The target is a HEPN domain-containing protein from Eubacteriales, possibly just one domain of it.

Target sequence: MNPKSNKDEWYRFAEMYANTASFLLDNRKPPYDAVCYLSGLSAECAMKGFLLERNQGVPLPETHNLRELCQACAWFEDKFSHLLEDCQALGRFATPSGFPSFERASPEDAGHALKTAQSVLSQTLEQTQGPAMTL

Starting binder: MEGLTPEERAELEERRRRREELKRVVAQALEQAREELDSEEFDSEEEAEEAYAEFEEAERKLLRRVE

Computed backbone of the complex, before any changes:
């Protein structure tokens, strides 16, 4: 499998999850837990795509721990360090309980989760081939 | 499937899994939203009709997005 093509698929799913979460949040009665869960999936995919590009030759971490993934990204791009606490908070929604969860997410949880996912995705795209596509 | 390496097959299966997960979450979110809408007390028939119309439009757009 072409490693470059594979990382693009990680980013494509990260975008798809975040865009869907954003759409859900913009509804009359947002499903806040779904927004949070999809935001977590988005951040995971974005960071794994980033690691696949930057840490070539090393297998991707099998972890779903978003803080651990963010720390790994920070090794290659220091700006990820600013997202560590946000990724830890987002990790609450990537628990073994998964989706659906017994705990109801608040509107504040969903807003923060989606913002975190968008920040992670923006950071990964800023450090990848995104600008080259505008040239 | 034929002519794919085990690695290529695993990647395609993972892509399918991610897309199916999205569809599952969306379907469940829509089911929950409908249940809440069905149980809601509206001040008027017009408010109810507007709420269901908004839900149905959002549902249509969302299902198309995840196809």
């Amino acid at each position: 499998m072409n490693p470059k093509s594979n990382k693009d698929e990680w980013y494509r799913f990260a975008e798809m999850y975040a865009n869907t979460a954003s759409f859900l949040l913009d509804n009359r009665k947002p499903p806040y837990d779904a927004v949070c869960y999809l935001s977590g999936l988005s951040a995971e995919c974005a960071m794994k795509g980033f690691l696949l590009e930057r840490n070539q030759g090393v297998p991707l971490p099998e972890t779903h721990n978003l803080r651990e993934l963010c720390q790994a990204c920070a090794w290659f791009e220091d700006k990820f360090s600013h997202l560590l606490e946000d990724c830890q908070a987002l990790g609450r929604f990537a628990t073994p309980s998964g989706f659906p969860s017994f705990e109801r997410a608040s509107p504040e949880d969903a807003g923060h989760a989606l913002k975190t996912a968008q920040s992670v995705l923006s950071q990964t795209l800023e450090q990848t081939q995104g600008p080259a596509m505008t040239l | 499937m034929e002519g794919l390496t085990p690695e290529e097959r695993a990647e395609l299966e993972e892509r399918r899994r991610r897309r199916e997960e999205l569809k599952r979450v969306v379907a469940q979110a829509l089911e929950q939203a409908r249940e809440e809408l069905d149980s809601e007390e509206f001040d008027s028939e017009e408010e109810a009709e507007e709420a269901y119309a908004e839900f149905e439009e959002a549902e249509r757009k969302l299902l198309r997005r995840v196809e």

The structures and binding effects described here, however plausible, are computed and have not been measured.

## Lys61 and Arg65

In the binder's second helix, Lys61 touches target Phe23 and Arg65 touches target Thr20. What happens with leucine in place of Lys61 and alanine in place of Arg65?

Predicted binding is greatly reduced. The mutant cannot be placed reliably on the target, so the cause is unclear.

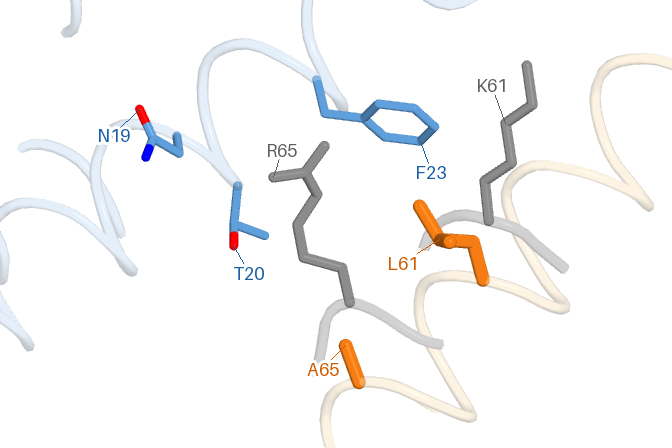
Leucine at 61 and alanine at 65, overlaid on the earlier pose near target Thr20 and Phe23, with old side chains gray, new ones orange and target residues blue. Here and below, any dashes link polar atoms that lie close in one sampled model; the description keeps to bonds found in a majority of the models.

## Glu8 and Glu54

Binder Glu8, in the first helix, meets target Met1, while Glu54, in the second, grazes target Arg28. How do proline in place of Glu8 and phenylalanine in place of Glu54 fare?

Predicted affinity falls sharply, and no dependable pose emerges. Proline may disturb the helix, though either edit could be responsible.

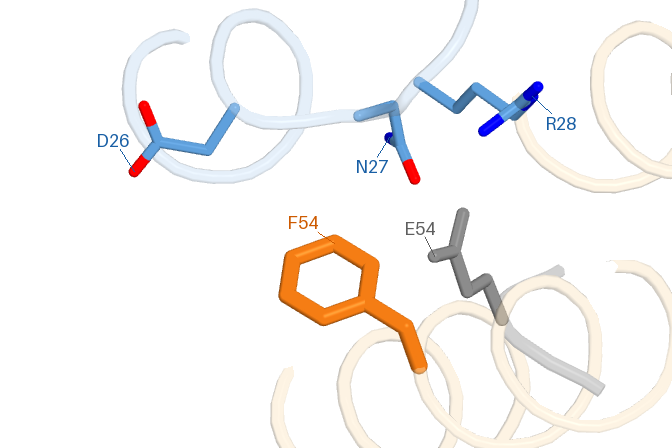
Phenylalanine at 54 near target Asn27 and Arg28.

## Arg18 and Ala51

Binder Arg18 touches target Trp10 and Phe13 and forms a backbone hydrogen bond with target Tyr17. Ala51 adjoins target Arg28. What follows from threonine in place of Arg18 and glutamate in place of Ala51?

The mutant is a far poorer predicted binder. Its placement is uncertain, but threonine plausibly lacks arginine's reach.

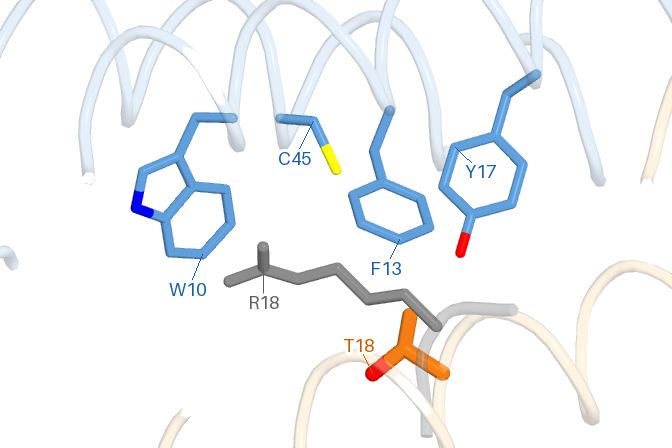
Threonine at 18, overlaid on the earlier pose near target Trp10, Phe13 and Tyr17.

## Ala48 and Ala58

Binder Ala48 has no lasting target contact, and Ala58 touches target Phe23. What about arginine in place of Ala48 and serine in place of Ala58?

Predicted binding is improved, and this mutant becomes the parent sequence. Arg48 stays unengaged, while Ser58 hydrogen-bonds to target Asn27. That bond may help, though the edits are not tested separately.

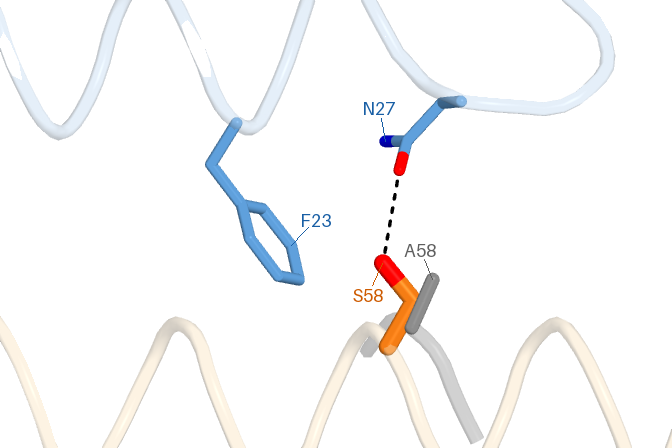
Serine at 58 beside target Phe23 and Asn27.

## Arg18, Glu36 and Glu54

Binder Arg18 lies against target Trp10, Phe13 and Tyr17, while Glu36 and Glu54 brush target Lys29 and Arg28, respectively. What comes of tryptophan in place of Arg18, glutamine in place of Glu36 and lysine in place of Glu54?

The mutant is predicted to bind much more weakly and has no trustworthy pose. Tryptophan's bulk or repulsion between Lys54 and target Arg28 might contribute.

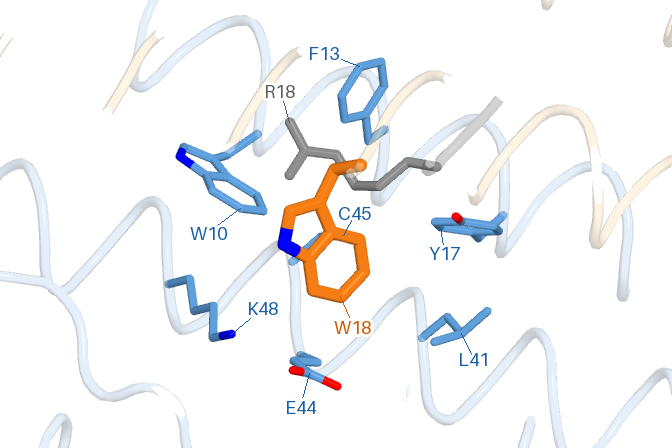
Tryptophan at 18 near target Trp10, Phe13, Tyr17 and Glu44.

## Leu22 and Glu54

Binder Leu22 nestles among target Met16, Tyr17, Thr20 and Leu38, and Glu54 skims target Arg28. How do methionine in place of Leu22 and aspartate in place of Glu54 compare?

Predicted affinity falls. The binder shifts, Met22 trades target Thr20 and Leu38 for Phe13, and Asp54 makes no stable contact. Leucine's branched shape may seat the helix better.

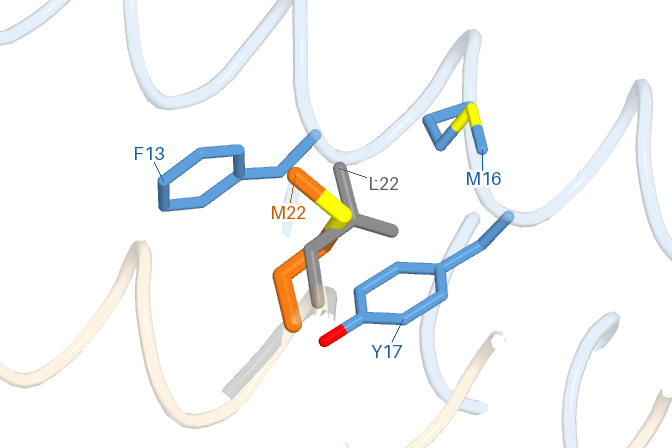
Methionine at 22 by target Phe13, Met16 and Tyr17, with the old binder overlaid on the new pose.

## Arg18 and Gln28

Binder Arg18 reaches target Trp10, Phe13 and Tyr17, and Gln28 touches target Phe99. What do valine in place of Arg18 and threonine in place of Gln28 do?

Predicted binding is reduced. Thr28 keeps its partner, but Val18 loses target Trp10, and binder Leu22 loses target Leu38. These shorter, beta-branched residues may fit the helix and interface less well.

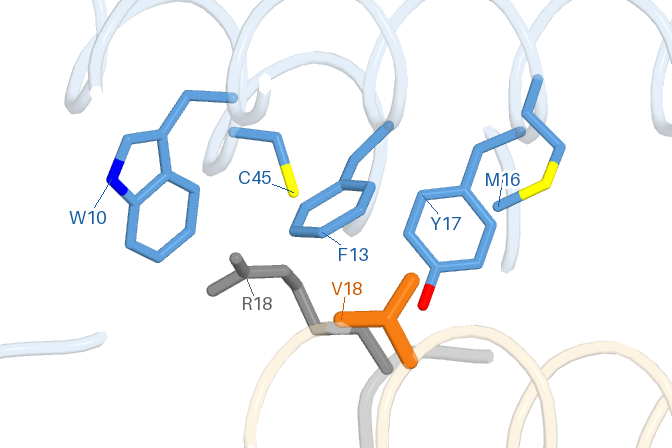
Valine at 18 near target Trp10, Phe13 and Tyr17.

## Arg15 and Glu36

Binder Arg15 rests on target Glu9 and Phe13, and Glu36 grazes target Lys29. What results from phenylalanine in place of Arg15 and alanine in place of Glu36?

This is a better predicted binder and becomes the parent sequence. Phe15 adds target Trp10 to its contacts, Ala36 settles against target Lys29, and binder Arg18 gains a salt bridge to target Glu44. A ring plausibly suits this aromatic patch, though both edits may contribute.

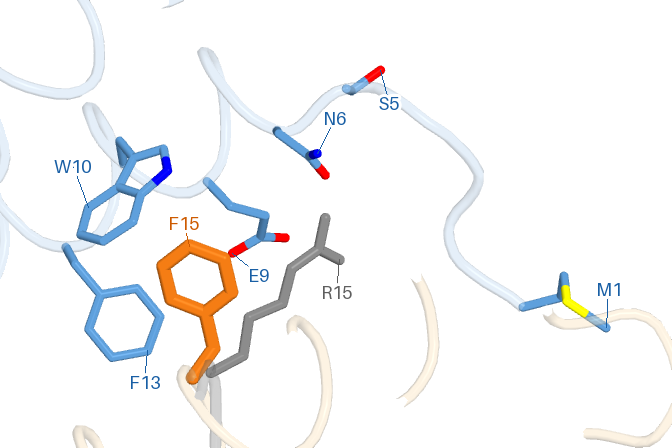
Phenylalanine at 15 beside target Glu9, Trp10 and Phe13.

## Gln28 and Gln32

Binder Gln28 contacts target Phe99 and Pro100, and Gln32 brushes target Pro31. What about phenylalanine in place of Gln28 and histidine in place of Gln32?

The mutant is predicted to bind more weakly. His32 leans on target Pro31, but Phe28 loses target Pro100, and binder Glu40 loses its salt bridge to target Lys29. The rings may nudge neighboring contacts apart.

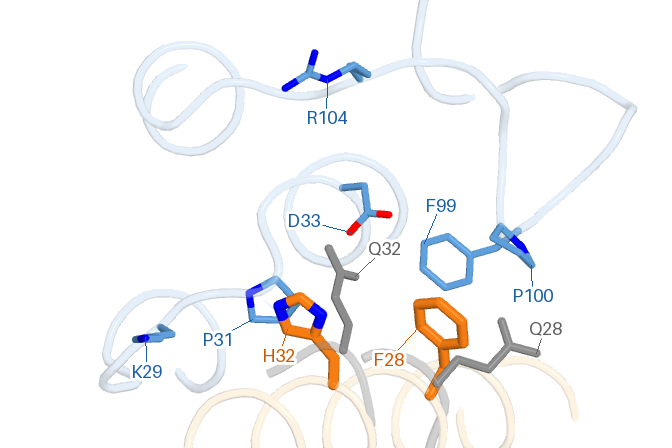
Phenylalanine at 28 and histidine at 32 near target Pro31, Phe99 and Pro100.

## Gln28, Ala36 and Ser58

Binder Gln28 meets target Phe99 and Pro100, Ala36 meets target Lys29, and Ser58 meets target Phe23. How do arginine in place of Gln28, glutamate in place of Ala36 and glutamine in place of Ser58 fare?

Predicted affinity falls steeply. Arg28 of the binder loses target Pro100, Glu36 only skims target Lys29, and Gln58 keeps target Phe23. Smaller residues may suit 36 and 58, but these modest contact changes hardly explain the drop.

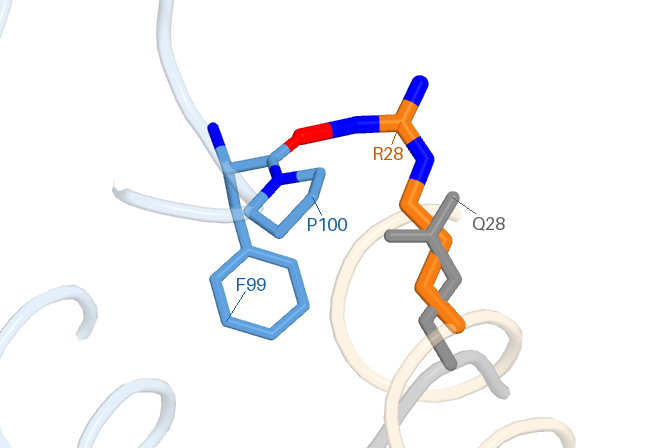
Arginine at 28 near target Phe99 and Pro100.

## Phe15, Ser58 and Lys61

Binder Phe15 covers target Glu9, Trp10 and Phe13. Ser58 touches target Phe23, which Lys61 grazes. What follows from arginine in place of Phe15, alanine in place of Ser58 and leucine in place of Lys61?

Predicted binding is greatly reduced. The pose shifts, and Arg15 leaves the aromatic patch for target Ser5, Asn6 and Glu9. Ala58 keeps its contact, Leu61 has none, and binder Glu21 loses target Tyr37. The new polar bonds apparently cannot offset the losses.

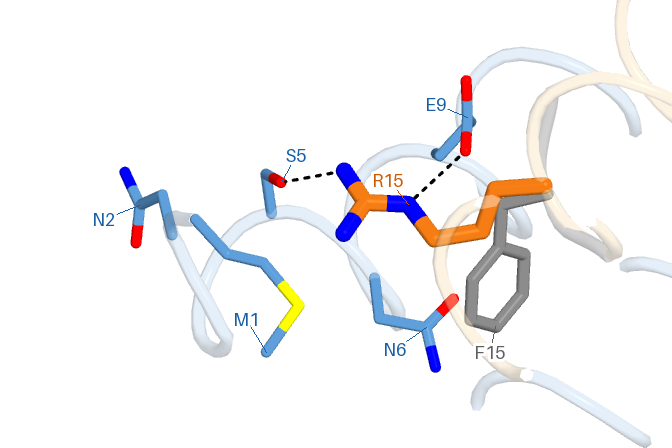
Arginine at 15 by target Ser5, Asn6 and Glu9, with the old binder overlaid on the new pose.

## Glu11, Ala33 and Glu35

Binder Glu11 hydrogen-bonds to target Asn6, Ala33 brushes target Lys29, and Glu35 has no lasting partner. What happens with leucine in place of Glu11, isoleucine in place of Ala33 and arginine in place of Glu35?

Predicted affinity rises, making this the parent sequence. Leu11 grazes target Trp10, Arg35 stays free, and Ile33 lies against target Asn27 and Pro31. Isoleucine's added nonpolar surface is a plausible but unisolated cause.

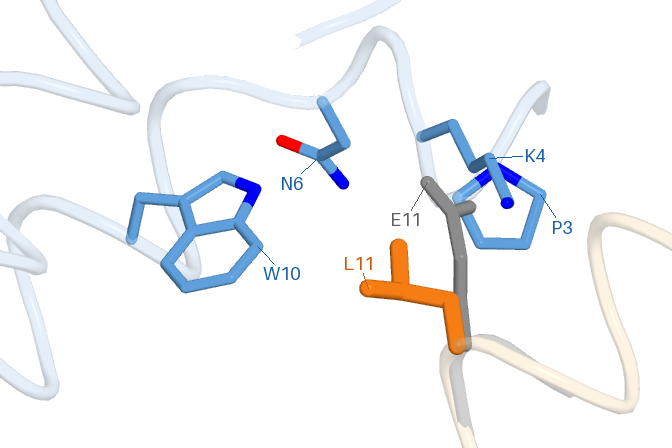
Leucine at 11 near target Asn6 and Trp10.

## Gln28, Phe55 and Leu63

Binder Gln28 touches target Phe99, while Phe55 and Leu63 make no sustained target contact. What about isoleucine in place of Gln28, tyrosine in place of Phe55 and lysine in place of Leu63?

Predicted binding is essentially unchanged, so the parent sequence stays. Ile28 keeps target Phe99 and the others remain unengaged, suggesting some tolerance at these positions.

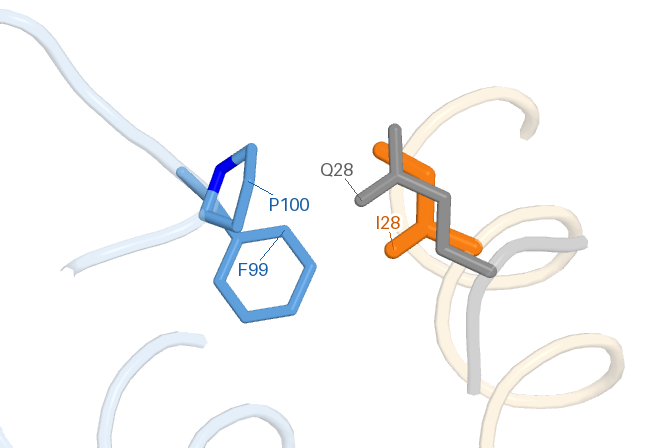
Isoleucine at 28 near target Phe99 and Pro100.

## Ala36, Phe42 and Lys61

Binder Ala36 touches target Lys29, loop residue Phe42 skims target Arg28, and Lys61 touches target Phe23. What do serine in place of Ala36, methionine in place of Phe42 and arginine in place of Lys61 do?

The mutant is a poorer predicted binder. Ser36 and Met42 keep similar contacts, but Arg61 only brushes target Phe23, and binder Ser58 loses its bond to target Asn27. The second helix may sit less snugly.

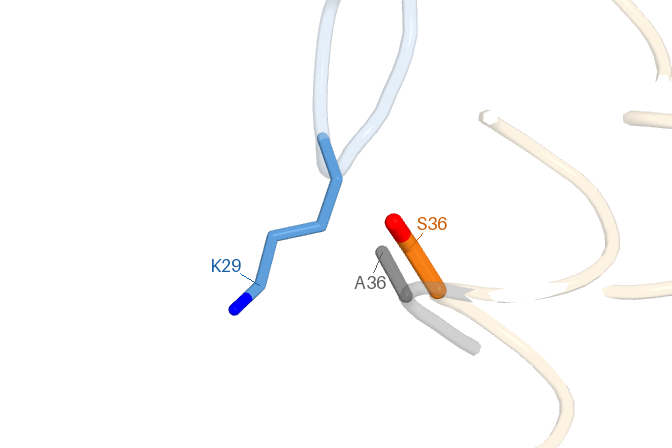
Serine at 36 beside target Lys29.

## Glu14, Leu22 and Ala29

Binder Glu14 contacts target Trp10, Leu22 contacts target Met16 and Tyr17, and Ala29 contacts target Leu24 and Pro31. What comes of aspartate in place of Glu14, isoleucine in place of Leu22 and tryptophan in place of Ala29?

The mutant is predicted to bind far more weakly. Asp14 nearly loses its partner, although Ile22 adds target Thr20 and Leu38. Trp29 reaches target Asn27, which binder Ile33 loses, suggesting crowding.

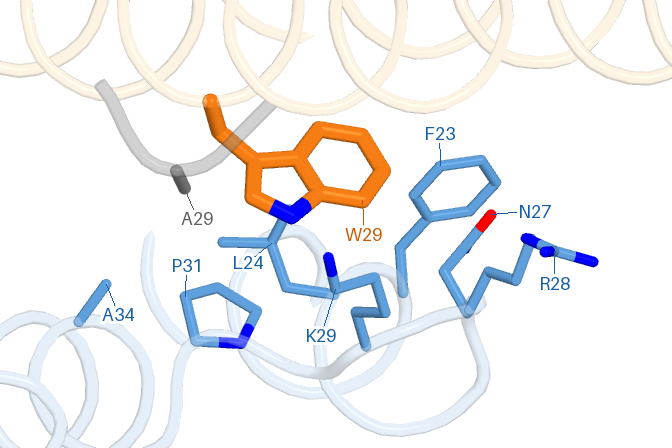
Tryptophan at 29 among target Leu24, Asn27 and Pro31.

## Phe15 and Arg19

Binder Phe15 spans target Glu9, Trp10 and Phe13, and Arg19 also touches Phe13. How do valine in place of Phe15 and lysine in place of Arg19 compare?

Predicted affinity falls. Lys19 keeps its contact, but Val15 misses target Trp10, probably because it is too short.

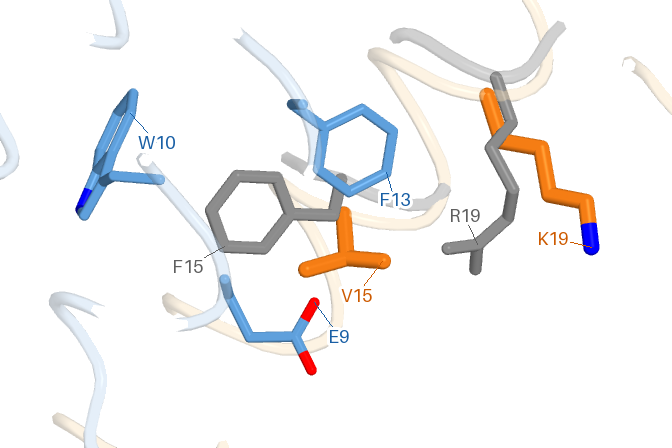
Valine at 15 and lysine at 19 near target Glu9, Trp10 and Phe13.

## What the target wants

The best design carries Leu11, Phe15, Ile33, Arg35, Ala36, Arg48 and Ser58, and is a far better predicted binder than the starting one.

Final binder: MEGLTPEERALLEEFRRRREELKRVVAQALEQIRRALDSEEFDSEEEREEAYAEFEESERKLLRRVE

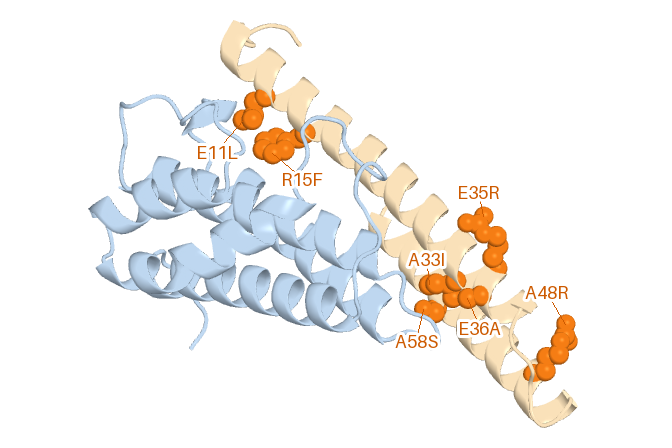
The final complex, with the target pale blue, the binder pale orange and changed side chains as orange spheres.

Along the binder's first helix, the predictions favor an aromatic ring at 15 against target Trp10 and Phe13, and a long arginine at 18 reaching target Glu44. They favor leucine at 22 against target Met16 and Tyr17, and hydrophobic isoleucine at 33 against target Pro31, with small alanines at 29 and 36. Binder Glu21 and Val25, never edited, hold target Tyr37 in the model.

Further along, the favored design pairs binder Glu40 and Glu47 with target Arg28. A small polar serine at 58 bonds to target Asn27, while binder Lys61 and Leu62 cover target Phe23.

The predictions argue against replacing binder Arg18 or Lys61, shrinking Phe15, or adding bulk at 29. Because edits come in groups, each preference remains an inference.